# Side-chain changes in a nanobody directed at a HEPN domain

A helical surface that mixes aliphatic and charged side chains poses a chemical problem: a binder must cover the nonpolar groups without stripping water from charges that it cannot pair. The target here, a HEPN domain-containing protein, presented such a surface to a nanobody (VHH).

Target sequence: MPVSRDCFLDIAKDSLKNSGEQWTRNAISRSYYFMFHSVKSIIIDKAPDRDKAGNRLPFGEHKRLSEYLCSGDAAEDYSLDGPTAEKIGMKLRSAHQKRCDADYALEKKINRIDALKMVVAAEEVARDVDSLSKP

Starting nanobody sequence: QVQLQESGGGLVQPGGSLRLSCAASGFDIDYYIMSWVRQAPGEGREWVSTILISLGLAYYADSVKGRFTIARDNVKNTLYLLMDSLKSDDTAVYYCARWSPFSDDYDYWGQGTQVTVSS

Backbone model:
Amino acid sequence: MPVSRDCFLDIAKDSLKNSGEQWTRNAISRSYYFMFHSVKSIIIDKAPDRDKAGNRLPFGEHKRLSEYLCSGDAAEDYSLDGPTAEKIGMKLRSAHQKRCDADYALEKKINRIDALKMVVAAEEVARDVDSLSKP
Amino acid sequence: QVQLQESGGGLVQPGGSLRLSCAASGFDIDYYIMSWVRQAPGEGREWVSTILISLGLAYYADSVKGRFTIARDNVKNTLYLLMDSLKSDDTAVYYCARWSPFSDDYDYWGQGTQVTVSS
Repeated sequence: MPVSRDCFLDIAKDSLKNSGEQWTRNAISRSYYFMFHSVKSIIIDKAPDRDKAGNRLPFGEHKRLSEYLCSGDAAEDYSLDGPTAEKIGMKLRSAHQKRCDADYALEKKINRIDALKMVVAAEEVARDVDSLSKP
Repeated sequence: QVQLQESGGGLVQPGGSLRLSCAASGFDIDYYIMSWVRQAPGEGREWVSTILISLGLAYYADSVKGRFTIARDNVKNTLYLLMDSLKSDDTAVYYCARWSPFSDDYDYWGQGTQVTVSS
């Protein structure tokens, strides 16, 4: 296997040793992908493209995943602790929005504090994912 | 209960040094983004320094860069601000604050400690 998901967080942390908004943006982006892959380690299948009532969700894969967790459906389908899965979903939802800004909103000012918060959030998600993996 | 308590302020001559302390209880400072913020009389709050201890990363306002150092105690749950080459412009109440894990603001502040730099 060429890399593990930990490499994304390592790159994020290393980016924050450099000054300049390009490094701030990179740290946000890499922290998000560490978080995403942490979640995918327990939500193995693609998140549903329909809700429990059968309505098509108008979202791409990233938002489908966070909404699947936030709704409680992932916890039900995977027999996970509901509050923890929903907490993970809320963090992933917020992180996805921040990543989109960092990757695409070239005109926005992105503050270093947002990247620091993203690394903290990514580590918290990894710990919460570990807690959901226990029998 | 989360609590932050600053100490170590005082009167000092220009060019002098002080070490401020922020004793934290109710949480582990290693896992939170911690800042020093100061407020001069009649002024708004001015960010001074931020640290994320778990990563060993520290940041400083341009006005204090090279003169101030943010650090933690080796053992105690205590944050320091080491201030060297103090100027009259550094006169302020210095606050220790914790960034909220849930919002884009600080959620806990200490009471502040007065630093006065005068000849």

All structures were computed, and every outcome came from a predicted score for the interface, with nothing measured. Each mutant was made from, and compared with, the current lead, which was initially the starting design. Residues are numbered sequentially along each chain, not by an antibody scheme.

## 1. T50E/L57I

The binder's Thr50 and Leu57, both in CDR2, had no assignable contacts, because the starting design could not be placed reliably on the target. Changing them to glutamate and isoleucine gave a mutant that was inferior by the score. Its placement was also uncertain, so no contact explained the decline.

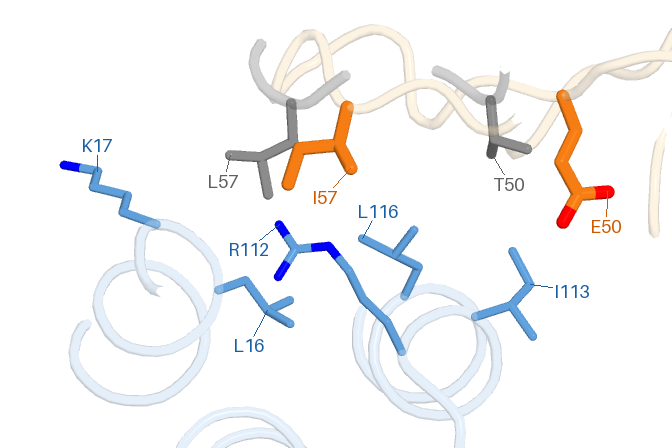
T50E/L57I is shown near target Leu16, Arg112, Ile113 and Leu116, with old side chains gray, new ones orange and target residues blue. The close-ups each come from a single predicted structure, whose polar contacts are dashed; only those that persist from model to model count as bonds in the text.

## 2. Y31R/S54F

Arginine replaced binder Tyr31 in CDR1, and phenylalanine replaced Ser54 in CDR2; neither old residue had a known partner. The predicted effect was negative. No dependable binding mode emerged, and the effects of the added charge and added bulk could not be separated.

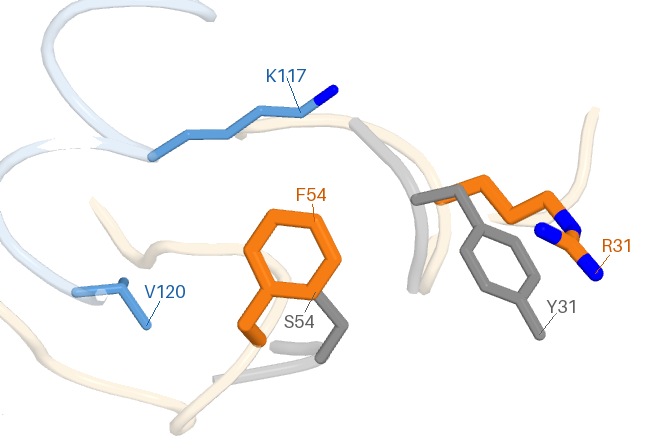
Y31R/S54F is shown with target Lys117 and Val120, the old binder superposed on the new pose.

## 3. L52I/D104G

Binder Leu52 in CDR2 became isoleucine and Asp104 in CDR3 became glycine, again without established contacts. The pair was predicted to be damaging. Glycine removes a charge and usually loosens a loop, but the model was too uncertain to show whether either mattered.

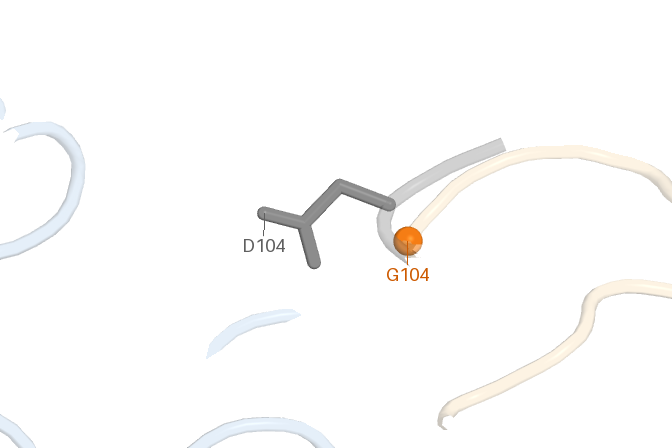
D104G is shown with the old binder superposed on the new pose and no target residue near enough to draw.

## 4. Y31I/D104Q

Binder Tyr31 and Asp104, their partners still undefined, were changed to aliphatic isoleucine and neutral glutamine. This mutant was inferior by the score. Its orientation on the target stayed unresolved, and the starting design remained the current lead.

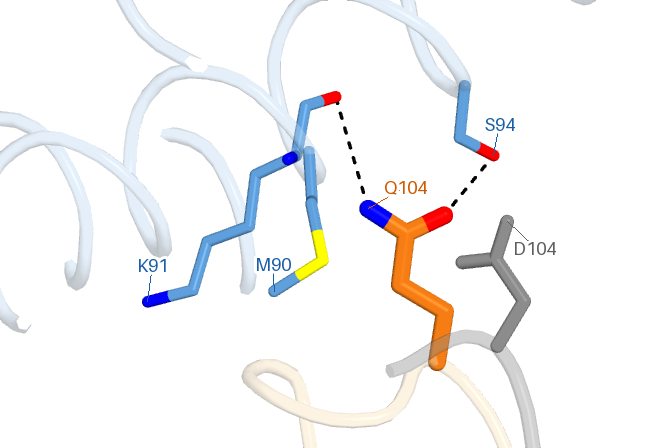
D104Q is shown with target Met90, Lys91 and Ser94, the old binder superposed on the new pose.

## 5. Y31R/P101L

Arginine in place of binder Tyr31 was combined with leucine in place of CDR3 Pro101, which also lacked a defined contact. The predicted effect was strongly positive, and the mutant became the current lead.

The complex was now modelled with confidence. Binder Leu101 rested against target Val120, while Arg31 lay along target Arg127 despite their like charges. Leucine may have supplied a nonpolar contact while releasing the backbone restraint of proline. Because Y31R also occurred in the inferior mutant 2, P101L was the likelier cause, although it was never tested alone.

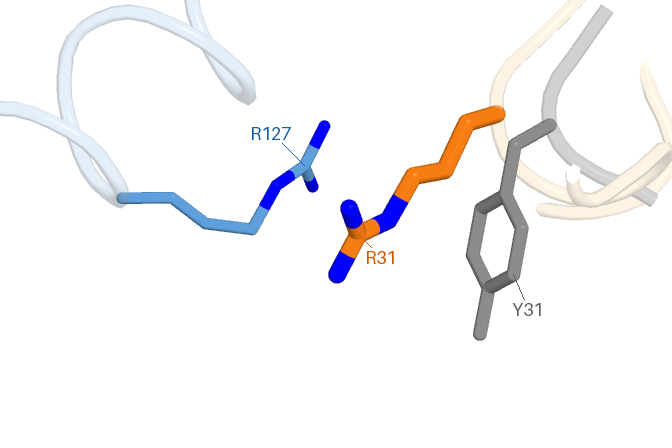
Y31R is shown with target Arg127.

## 6. T50V/L57W

Binder Thr50, which grazed target Leu116, became valine, and Leu57, which lay against target Leu16, became tryptophan. The mutant was markedly inferior by the score and could no longer be positioned reliably. The indole may have been too large for the space beside Leu16, though loss of the threonine hydroxyl could also have contributed.

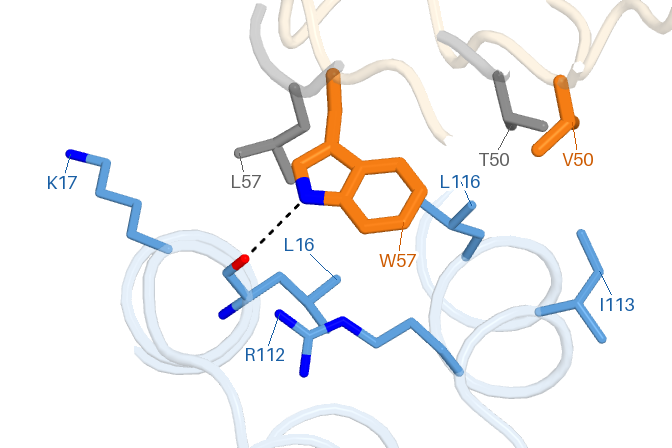
T50V/L57W is shown with target Leu16, Lys17, Arg112, Ile113 and Leu116.

## 7. Y59L/D104Y

Leucine replaced binder Tyr59 in CDR2, and tyrosine replaced Asp104. Tyr59 had contacted target Arg112 and Leu116, with hydrogen bonds to Arg112 and the Leu16 backbone. Asp104 had formed a salt bridge with target Lys117 while lying near the like charge of target Asp114.

The changes were predicted to be severely damaging, and no trustworthy placement remained. Removing polar partners from two loops at once was a plausible cause.

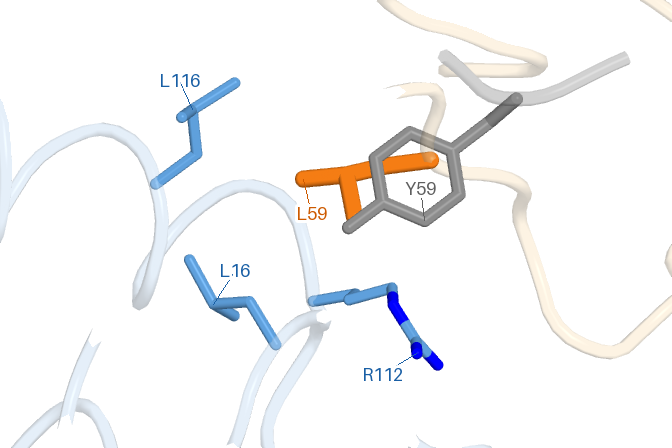
Y59L is shown with target Leu16, Arg112 and Leu116.

## 8. I33D/L55Q

Binder Ile33 in CDR1, nestled among target Ile113, Leu116, Lys117 and Val120, became aspartate. Leu55 in CDR2, which touched target Lys13 and Val119, became glutamine. The predicted effect was strongly negative, and the binding mode became uncertain. Burying a carboxylate against mostly aliphatic groups was probably costly even with a lysine nearby, but its share was not isolated.

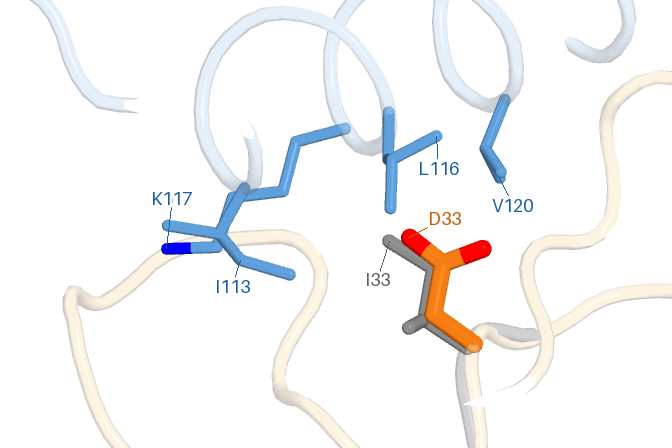
I33D is shown with target Ile113, Leu116, Lys117 and Val120, the mutant superposed on the earlier design's pose.

## 9. W99L/S100R

In the binder's CDR3, Trp99 had leaned on target Ile113, and Ser100 had just reached target Lys117. Their replacement by leucine and arginine was predicted to be advantageous, and both changes entered the current lead.

Leu99 now met Lys117, which Arg100 only brushed. Binder Leu101 gained contacts with target Lys117 and Ala121, and binder Phe102 with target Ser94. Closer seating of CDR3 apparently outweighed the loss of the Tyr59 hydrogen bonds and of the contact between binder Ile33 and target Ile113.

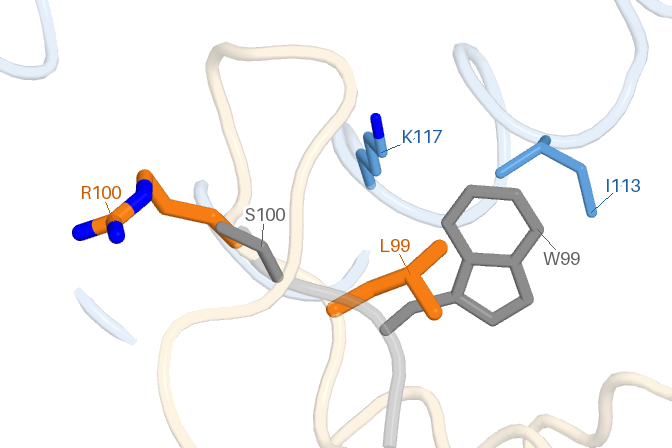
W99L/S100R is shown with target Ile113 and Lys117.

## 10. I33V/L55V

Binder Ile33, then touching target Leu116, Lys117 and Val120, and Leu55, touching target Lys13, were both shortened to valine. The mutant was superior by the score and became the current lead.

The valines kept these contacts except that with Val120. Binder Tyr32 now lay against target Val120 and Glu124, and a backbone hydrogen bond linked binder Arg100 with Lys117. Smaller nonpolar side chains may have let neighbouring residues settle onto the helix.

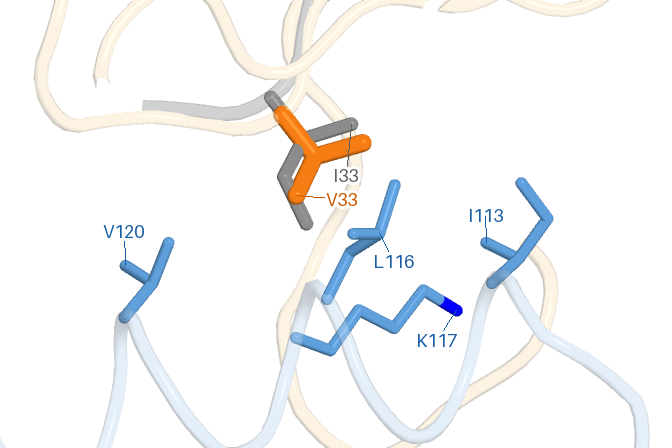
I33V is shown with target Ile113, Leu116, Lys117 and Val120.

## 11. V33Y/F102L

Tyrosine replaced binder Val33, which sat against target Leu116 and Lys117. Leucine replaced Phe102, whose ring spanned target Lys91, Ser94, Ala95 and Ala121. The pair was predicted to be highly damaging, and new contacts could not be assigned. Crowding at position 33, poorer filling at position 102, or both could have been responsible.

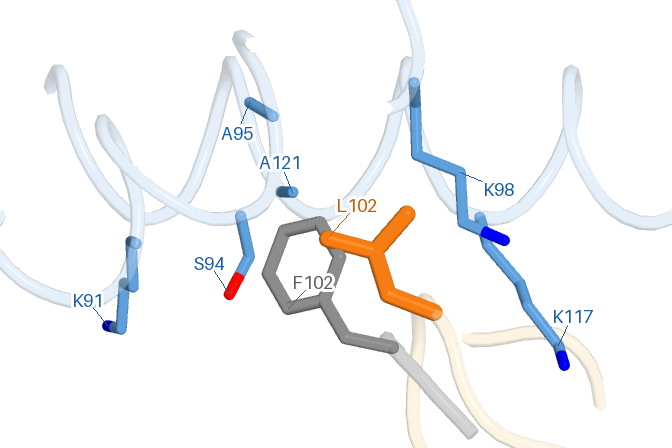
F102L is shown with target Lys91, Ser94, Ala95 and Ala121, the mutant superposed on the earlier design's pose.

## 12. F102Y/S103R

Binder Phe102, in the same niche, became tyrosine, and Ser103, joined to target Lys117 by a backbone hydrogen bond, became arginine. By the score, the mutant was far inferior.

The backbone bond survived, but Tyr102 no longer reached target Ala95, and binder Tyr32 parted from target Val120 and Glu124. The added hydroxyl may have displaced the ring and shifted the binder, although an effect of Arg103 was not excluded.

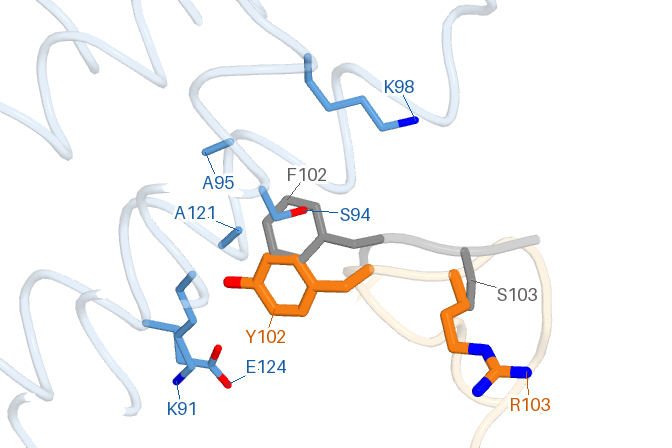
F102Y/S103R is shown with target Lys91, Ser94, Ala95, Ala121 and Glu124.

## 13. R100D/F102Y

The same change at Phe102 was paired with aspartate in place of binder Arg100, whose contact was the backbone bond with target Lys117. The predicted effect was sharply negative.

That bond persisted, and Tyr102 gained a hydrogen bond to target Glu124 while leaving Ser94 and Ala95. Binder Tyr59 regained its bond to target Arg112, but Tyr32 lost Glu124. The new hydrogen bonds seemingly did not repay the lost contacts, and the charge reversal may have added to the cost.

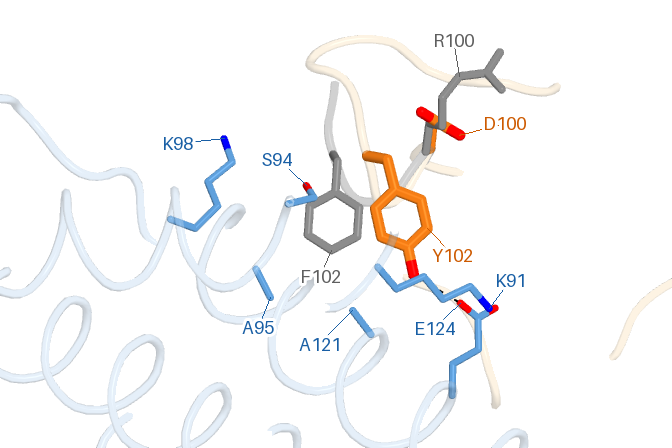
R100D/F102Y is shown with target Lys91, Ser94, Ala95, Ala121 and Glu124.

## 14. V55D/Y59M

Binder Val55, beside target Lys13, became aspartate, and Tyr59, now against target Arg112 and Ile113, became methionine. The combination was predicted to be very damaging.

Both positions kept their partners, and Asp55 added a salt bridge with Lys13, yet binder Tyr32 lost target Val120 and Glu124. Surface salt bridges often contribute little, and the distant loss suggested a shift of the binder that the local contacts did not explain.

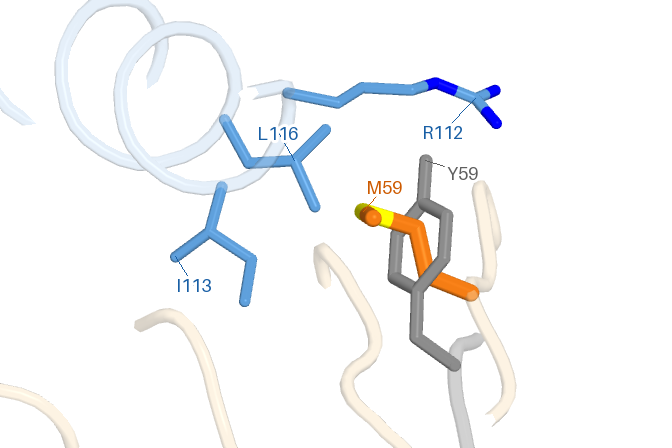
Y59M is shown with target Arg112, Ile113 and Leu116.

## 15. Y32F/R100D

Phenylalanine replaced binder Tyr32, which had contacted target Val120 and hydrogen-bonded to Glu124 and Arg127. Aspartate again replaced Arg100, the backbone partner of target Lys117. This mutant was greatly inferior by the score.

Phe32 only skimmed Val120, Asp100 lost the backbone bond, and binder Phe102 left target Ala95. The tyrosine hydroxyl plausibly anchored CDR1, but R100D also occurred in the far inferior mutant 13, so neither change could be singled out.

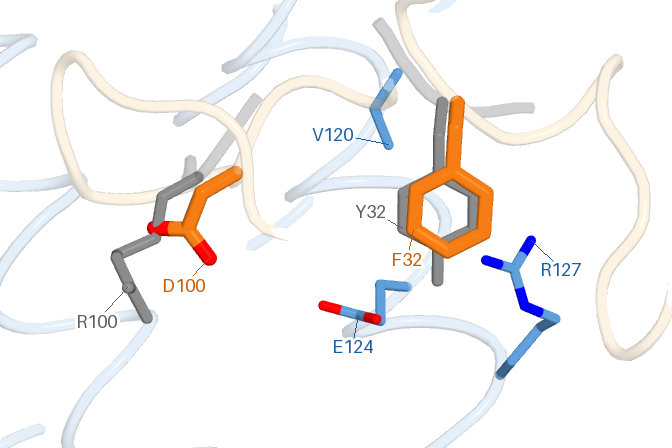
Y32F/R100D is shown with target Val120, Glu124 and Arg127.

## The resulting design and the preferences of the site

Mutant 10 was the best design overall. It carried Y31R/I33V/L55V/W99L/S100R/P101L, had a confidently modelled interface, and was far superior to the start by the score.

Final nanobody sequence: QVQLQESGGGLVQPGGSLRLSCAASGFDIDRYVMSWVRQAPGEGREWVSTILISVGLAYYADSVKGRFTIARDNVKNTLYLLMDSLKSDDTAVYYCARLRLFSDDYDYWGQGTQVTVSS

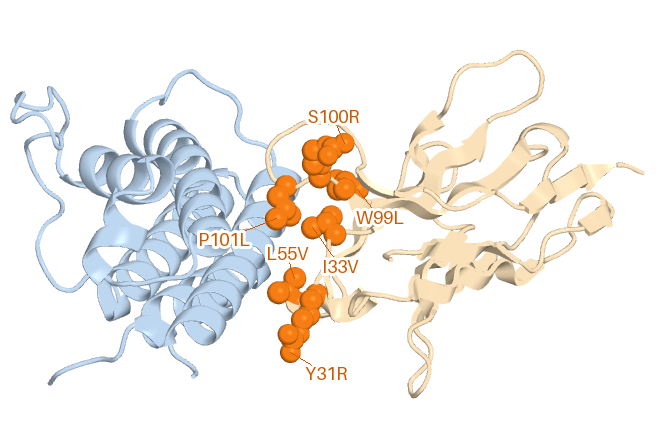
The whole final complex is shown with the target pale blue, the binder pale orange and side chains differing from the start as orange spheres.

The predictions favored aliphatic binder side chains along the target helix from Ile113 to Ala121: Val33 and Leu52 against Leu116, Leu99 against Lys117, and Leu101 across Lys117, Val120 and Ala121. Target Lys117 also took part in backbone hydrogen bonds with binder positions 100 and 103. Around this centre, the favored binder placed Phe102 between target Ala95 and Ala121, Tyr32 at Glu124 and Arg127, and Tyr59 over Arg112 and Ile113, while its Val55 and Leu57 covered target Lys13 and Leu16.

Because changes came in pairs, preferences at single positions remained inferences. With that limit, the predictions disfavored charge or bulk at binder position 33, tryptophan at 57, polar residues at 55, aspartate at 100, and the tested replacements of Tyr32, Tyr59 and Phe102. They favored preserving close nonpolar packing and the Tyr32 contacts over gaining a hydrogen bond or salt bridge at their expense.